# Designing a minibinder for a bacterial pyrophosphokinase

The target is bacterial 2-amino-4-hydroxy-6-hydroxymethyldihydropteridine pyrophosphokinase.

Target sequence: MHTVYLSLGSNIGNRKRAMREAIEKIGKEIGPVIRQSSLLETAPWGFESPNMFLNACVCVETDLPPRRLLDATQRIERDMGRLSKSTDGQYHDRIIDIDILLYDAVKVNEPDLQIPHPLMYERDFVMTPLQEVLVEK

Starting binder sequence: SMREEARRSLEEIERQIKEIEEKNDEDLADELQLFILKSYFKAKRVNGGRGKEKELKEQIELLKQIQKALNDPEKGVELMKKFAKVFKKSVN

Every structure and binding outcome here is inferred by computation rather than measured.

## 1. Tyr40Phe/Phe41Leu

How does Tyr40Phe/Phe41Leu, in the binder's second helix, compare with the starting design?

Result: The candidate comes out far behind in the prediction. Originally, binder Tyr40 lies against target Tyr121 and Met127, and binder Phe41 against target Met127, Gln131 and Leu134. With a hydroxyl gone from the first and a ring from the second, the binder cannot be placed reliably. Lost packing is a plausible cause, but this pair cannot show which replacement matters. The starting design remains the running best.

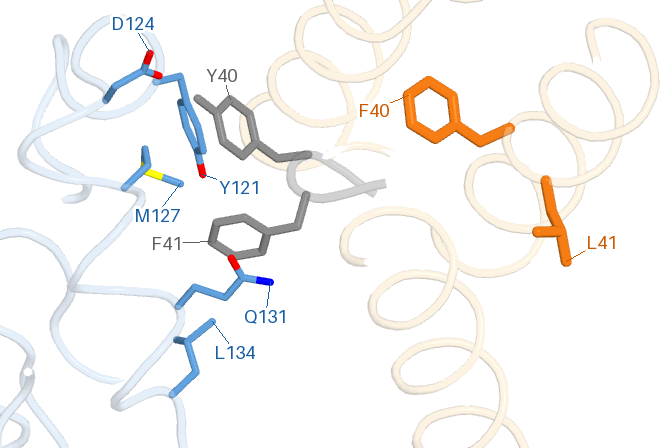
Tyr40Phe/Phe41Leu is laid onto the earlier pose, with old side chains gray, new ones orange, and target Tyr121, Asp124, Met127, Gln131 and Leu134 blue. Only one of the repeated predictions is pictured each time, with dashes for its possible hydrogen bonds; the text follows the consensus of the predictions, so the two can differ.

## 2. Phe41Tyr

What happens when Phe41Tyr adds a hydroxyl to this binder ring?

Result: The calculation strongly disfavors it, and it is dropped. The contacts of Phe41 with target Met127, Gln131 and Leu134 give way to an uncertain binding arrangement. This largely nonpolar patch may lack either room or a hydrogen-bond partner for the hydroxyl.

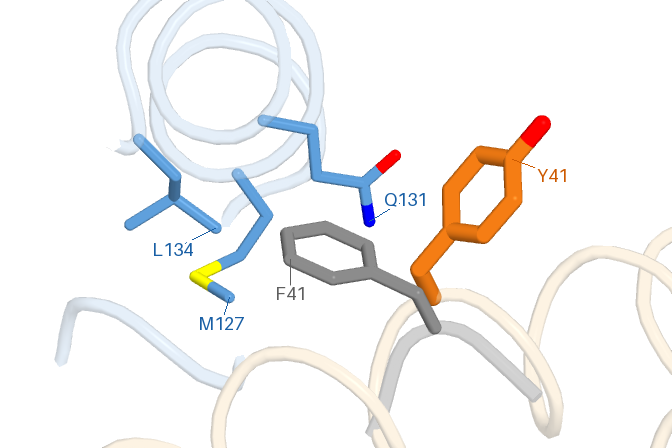
Phe41Tyr is shown beside target Met127, Gln131 and Leu134.

## 3. Lys85Glu

What does the charge reversal Lys85Glu do in the binder's fourth helix?

Result: The prediction is essentially unchanged. Neither lysine nor glutamate makes a lasting contact with the target, which probably explains the indifference to charge here. The running best keeps Lys85.

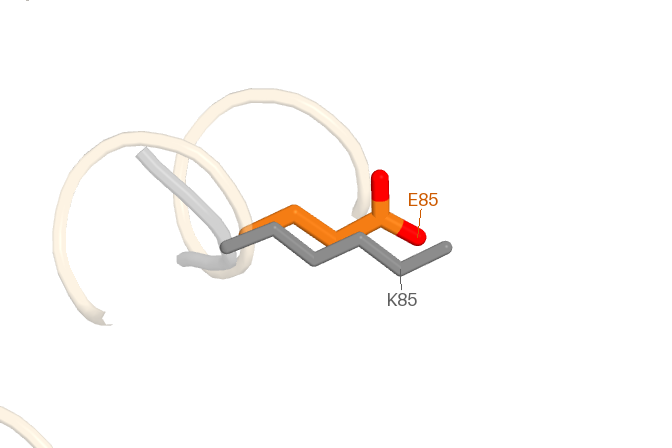
Lys85Glu is shown with no target residue near enough to draw.

## 4. Lys44Tyr/Gln67Glu

How does the binder fare with Lys44Tyr/Gln67Glu, in its second and third helices?

Result: It is a much poorer predicted binder, so neither replacement is kept. Binder Lys44 forms a salt bridge with target Asp124, while binder Gln67 rests against target Pro116 and Tyr121 and hydrogen-bonds to the latter. The candidate has no dependable placement. Tyrosine cannot supply the salt bridge, and glutamate brings a charge that is costly to bury; either or both could be responsible.

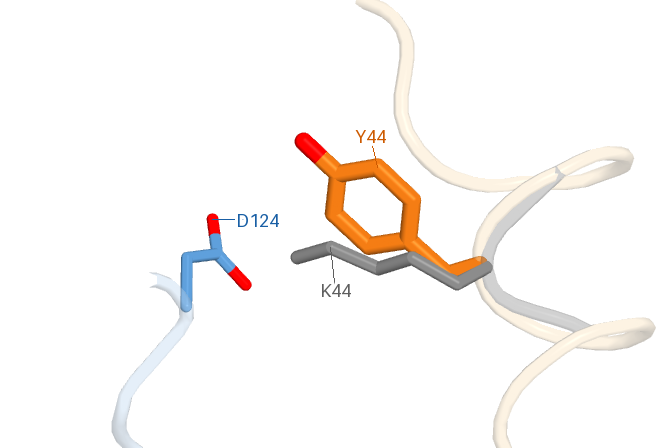
Lys44Tyr is overlaid on the earlier pose next to target Asp124.

## 5. Gly76Arg

What is the effect of Gly76Arg in the binder's fourth helix?

Result: This candidate comes out ahead in the prediction and becomes the running best. Neither residue touches the target consistently, and elsewhere a backbone hydrogen bond between binder Lys68 and target Lys107 disappears, so the contacts do not explain the gain. Arginine generally suits a helix better than glycine and might steady the fold.

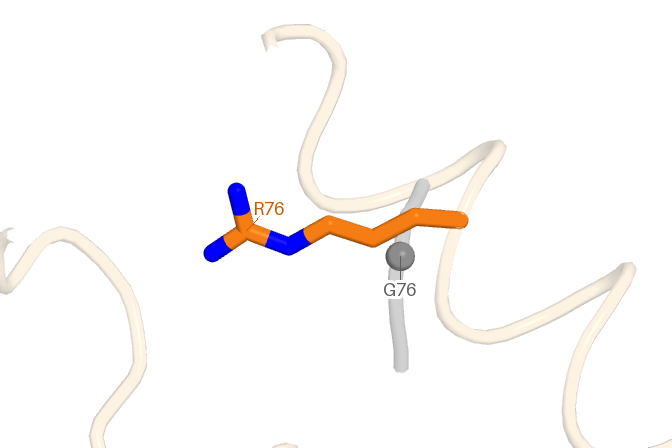
Gly76Arg appears with no target residue within drawing range.

## 6. Leu37Met/Lys38Asn

With Arg76 carried forward, what follows from Leu37Met/Lys38Asn in the binder's second helix?

Result: The pair is disfavored by the calculation and set aside. Binder Leu37 touches target Tyr121 and Leu134, and methionine also reaches Leu102 and Leu130. Binder Asn38 meets target Leu134, where Lys38 has no steady partner. Binder Arg45 gains a salt bridge to target Glu136, and binder Leu70 a backbone hydrogen bond to target Lys107. These added contacts do not account for the decline. Methionine's flexibility or asparagine's low helix preference might, but the two are not separated.

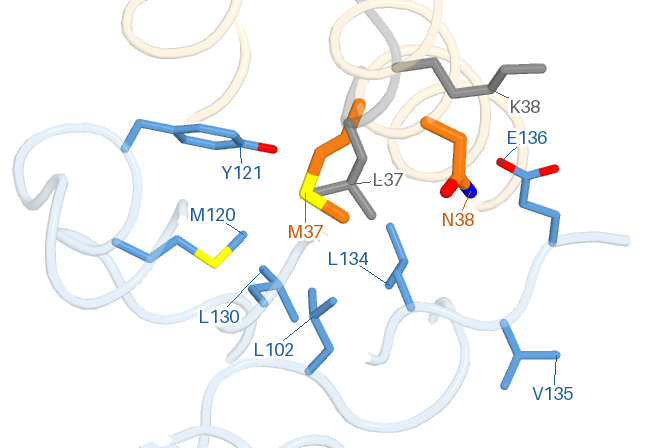
Leu37Met/Lys38Asn is shown among target Leu102, Tyr121, Leu130, Leu134 and their neighbors.

## 7. Phe41Ala

What comes of Phe41Ala, which leaves a methyl group at this second-helix position of the binder?

Result: The candidate falls far behind the running best in the prediction and is discarded. Binder Phe41 sits against target Met127 and Gln131, whereas the alanine version yields no trustworthy complex. Alanine suits helices well, so the likelier problem is the space vacated by the ring.

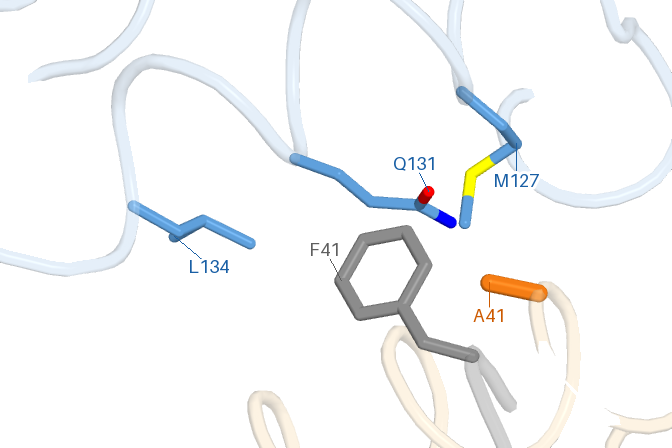
Phe41Ala is drawn with target Met127, Gln131 and Leu134.

## 8. Tyr40Pro

How does the binder respond to Tyr40Pro, one position earlier?

Result: Predicted binding is far poorer, and Tyr40 stays. The tyrosine contacts target Tyr121 and Met127; with proline, the binder's position becomes uncertain. Proline lacks the backbone amide hydrogen that a helix uses, so it may distort this stretch as well as remove the aromatic contact.

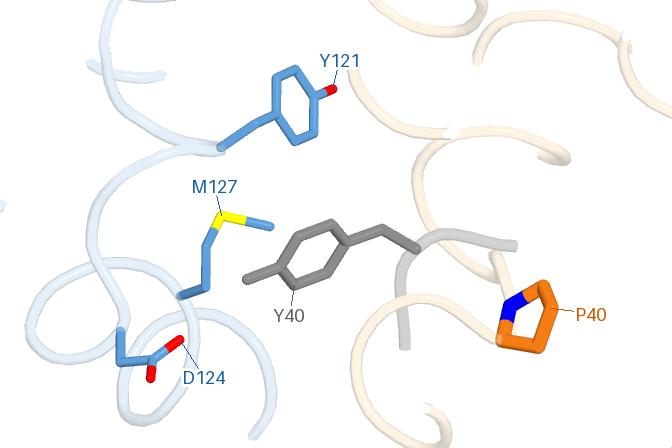
Tyr40Pro is superimposed on the earlier pose with target Tyr121, Asp124 and Met127.

## 9. Leu34Phe

What does Leu34Phe, a larger nonpolar side chain in the binder's second helix, do?

Result: The calculation rates it about level with the running best. Leucine only grazes target Leu134, while phenylalanine settles against Leu102, Ala105 and Leu134. There appears to be room for a ring, but the wider contact brings no clear advantage, and Leu34 is retained.

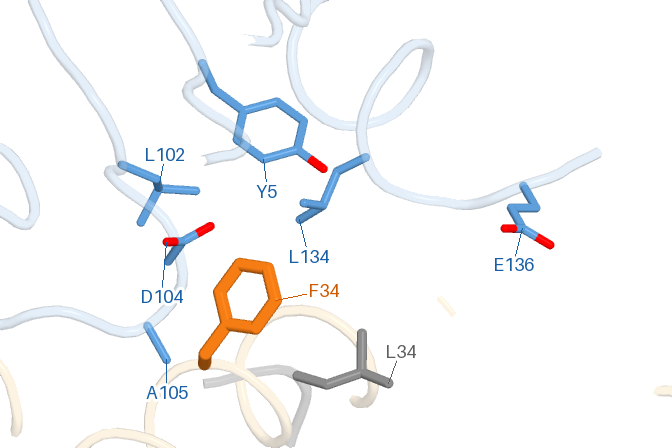
Leu34Phe is shown with target Tyr5, Leu102, Asp104, Ala105, Leu134 and Glu136.

## 10. Leu37Glu/Lys68Arg

Where does Leu37Glu/Lys68Arg, in the second and third helices, leave the binder?

Result: It is heavily disfavored by the calculation and goes no further. Beforehand, binder Leu37 nestles against target Tyr121 and Leu134, and binder Lys68 just brushes target Lys107. Afterward, no reliable arrangement emerges. A charge on that nonpolar surface is a likelier cause than the conservative change to arginine, although neither is tested alone.

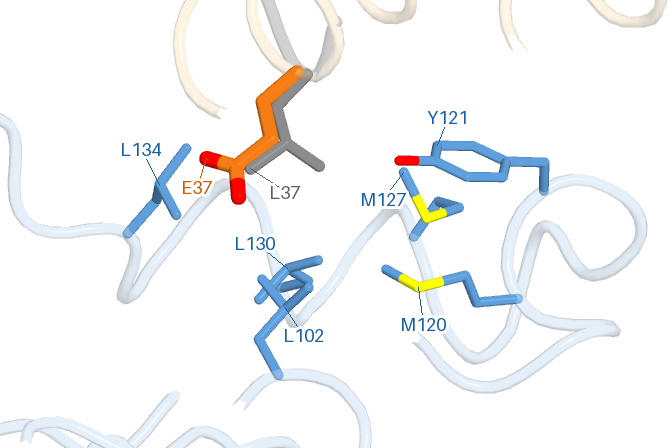
Leu37Glu is laid onto the earlier pose near target residues including Tyr121, Met127, Leu130 and Leu134.

## 11. Gln65Glu

What happens when Gln65Glu adds a negative charge to the binder's third helix?

Result: The candidate is a better predicted binder, and Glu65 joins Arg76 in the running best. Neither glutamine nor glutamate holds a steady contact with the target, so direct contacts offer no explanation. An effect on the binder's own helix or overall charge is possible.

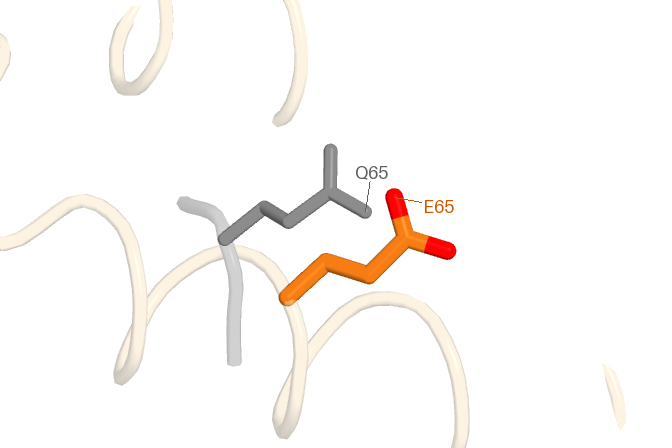
Gln65Glu is pictured without target residues, none being close enough.

## 12. Leu34Glu

How does a negative charge fare in the binder's second helix, as Leu34Glu?

Result: It comes out behind in the prediction and is not adopted. Binder Leu34 now leans on target Ala105, but glutamate finds no lasting partner, and the binder shifts. Binder Gln33 gains contact with target Ala105 and a hydrogen bond to the backbone of Asp104, and binder Ile36 meets target Tyr121. However, binder Glu26 and Asp30 lose their salt bridges to target Lys107. Since leucine and phenylalanine both serve at position 34, a nonpolar side chain probably helps keep the helix aligned.

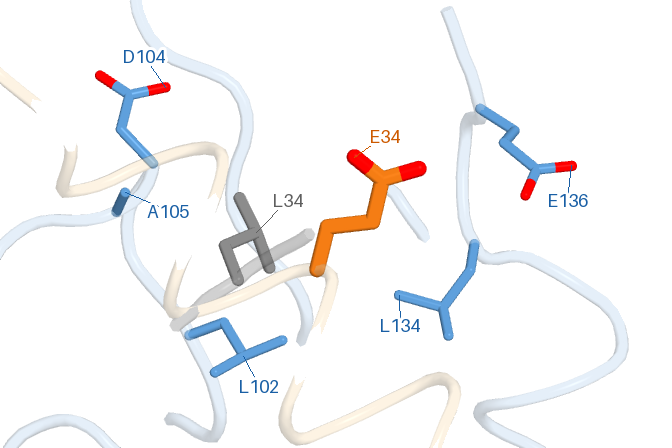
Leu34Glu appears beside target Leu102, Asp104, Ala105, Leu134 and Glu136.

## 13. Asp30Asn

What is the effect of Asp30Asn, from acid to amide in the binder's second helix?

Result: Predicted binding stays about the same, and the running best is unchanged. Binder Asp30 lies against target Lys107 and forms a salt bridge with it, whereas asparagine only skims Ala105 and Lys107. This salt bridge seems dispensable, perhaps because binder Glu26 also pairs with that lysine.

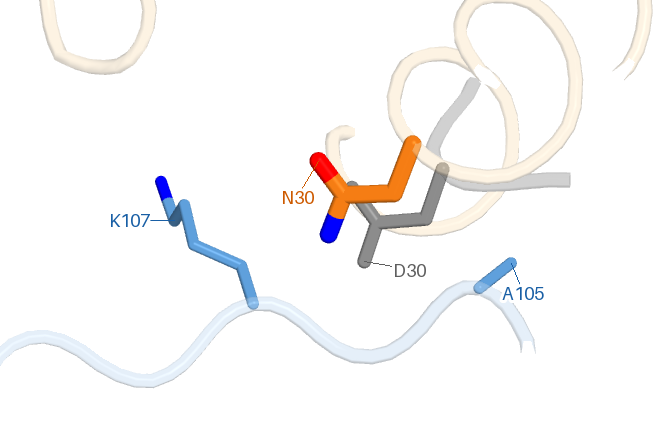
Asp30Asn is shown with target Ala105 and Lys107.

## 14. Asn71Ser

What does Asn71Ser do in the loop after the binder's third helix?

Result: The calculation has no real preference, so Asn71 remains. Asparagine makes only glancing contact with target Asn109, and serine makes none that persists. So light a contact probably contributes little.

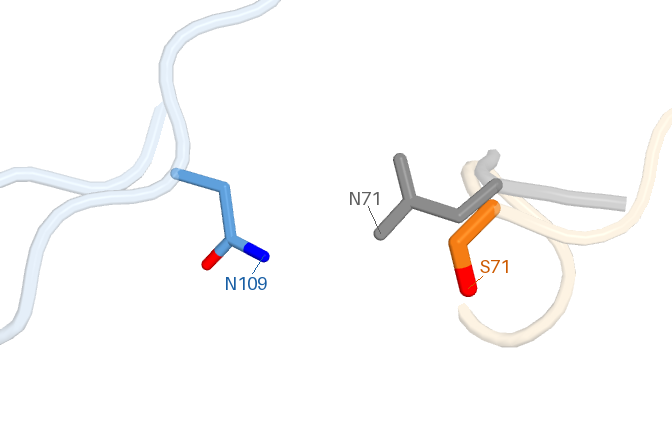
Asn71Ser is drawn near target Asn109.

## 15. Phe41Leu

How does Phe41Leu alone, in the binder's second helix, compare with the running best?

Result: The prediction puts it far behind, and Phe41 is kept. The ring now spans target Met127, Leu130, Gln131 and Leu134, while the leucine version cannot be positioned with confidence. This replacement could therefore suffice to explain candidate 1, though the background differs. Together with tyrosine and alanine, it suggests that the site needs a large, flat, wholly nonpolar side chain.

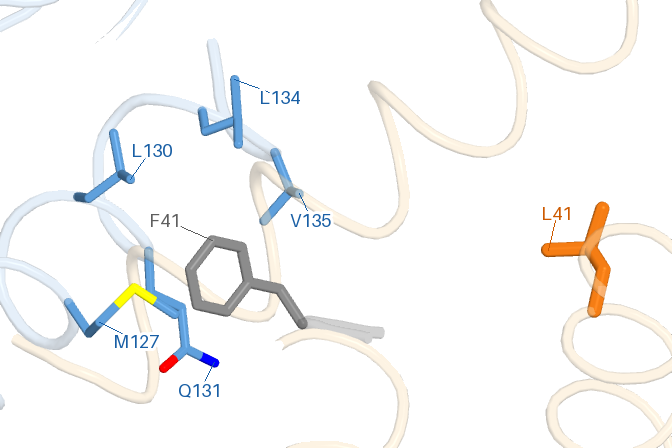
Phe41Leu is overlaid on the earlier pose with target Met127, Leu130, Gln131, Leu134 and Val135.

## 16. Asp30Asn/Ile60Phe

What follows from Asp30Asn/Ile60Phe, in the binder's second and third helices?

Result: The calculation favors the pair, which enters the running best. Binder Asn30 again gives up the salt bridge to target Lys107, and binder Phe60 contacts target Tyr121, as isoleucine does. Elsewhere, binder Lys42 meets target Val135, and binder Arg45 hydrogen-bonds to the backbone of target Val135 and Glu136. Binder Tyr40 and Gln67 lose contact with target Met127 and Pro116, respectively, and binder Arg76 is no longer near the like charge of target Lys107.

Because Asp30Asn alone makes little difference, the gain probably comes from Ile60Phe, by itself or in combination. An aromatic ring may fit against the target's tyrosine better than a branched chain does.

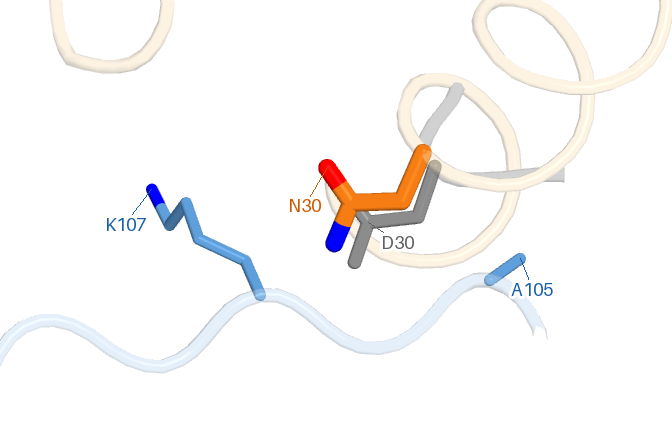
The Asp30Asn replacement is shown next to target Ala105 and Lys107.

## The final design and what the target wants

Candidate 16 is the overall best. It carries Asp30Asn/Ile60Phe/Gln65Glu/Gly76Arg and comes out far ahead of the start in the prediction, with a confidently modelled interface.

Final binder sequence: SMREEARRSLEEIERQIKEIEEKNDEDLANELQLFILKSYFKAKRVNGGRGKEKELKEQFELLKEIQKALNDPEKRVELMKKFAKVFKKSVN

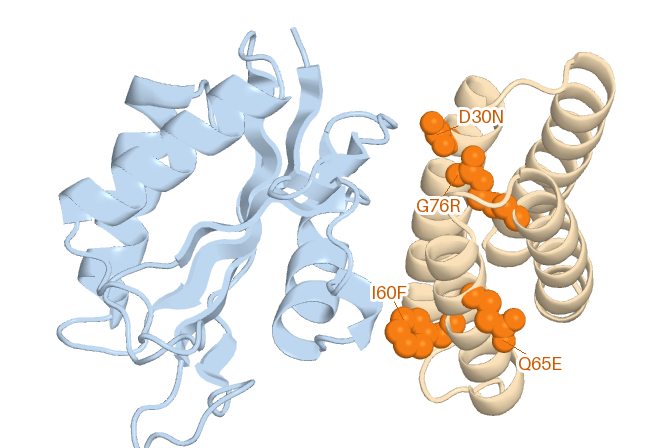
The whole final complex shows the target in pale blue, the binder in pale orange, and side chains that differ from the start as orange spheres.

The predictions favor a binder whose second helix covers the target's largely nonpolar surface from Met127 to Val135. Phenylalanine at binder position 41 is the clearest preference. Leucine at 37 spans target Tyr121 and Leu134, and a nonpolar residue at 34, leucine or phenylalanine, covers target Ala105 and Leu134. From the third helix, binder Phe60, Leu63, Lys64 and Gln67 surround target Tyr121, with an aromatic ring apparently preferred at 60.

Polar contacts border this core in the model, though their individual worth is mostly untested. Binder Glu26 and Lys64 form salt bridges with target Lys107 and Glu122, binder Arg45 hydrogen-bonds to the target's backbone, and binder Leu70 and Asn71 hydrogen-bond to target Lys107. Away from the interface, binder Glu65 and Arg76 are favored for reasons the contacts leave open.

The predictions favor avoiding tyrosine, leucine or alanine at binder position 41, proline at 40 and glutamate at 34. They also weigh against Lys44Tyr/Gln67Glu, Leu37Glu/Lys68Arg and Leu37Met/Lys38Asn as pairs, the last a reminder that extra contacts need not make a better predicted binder.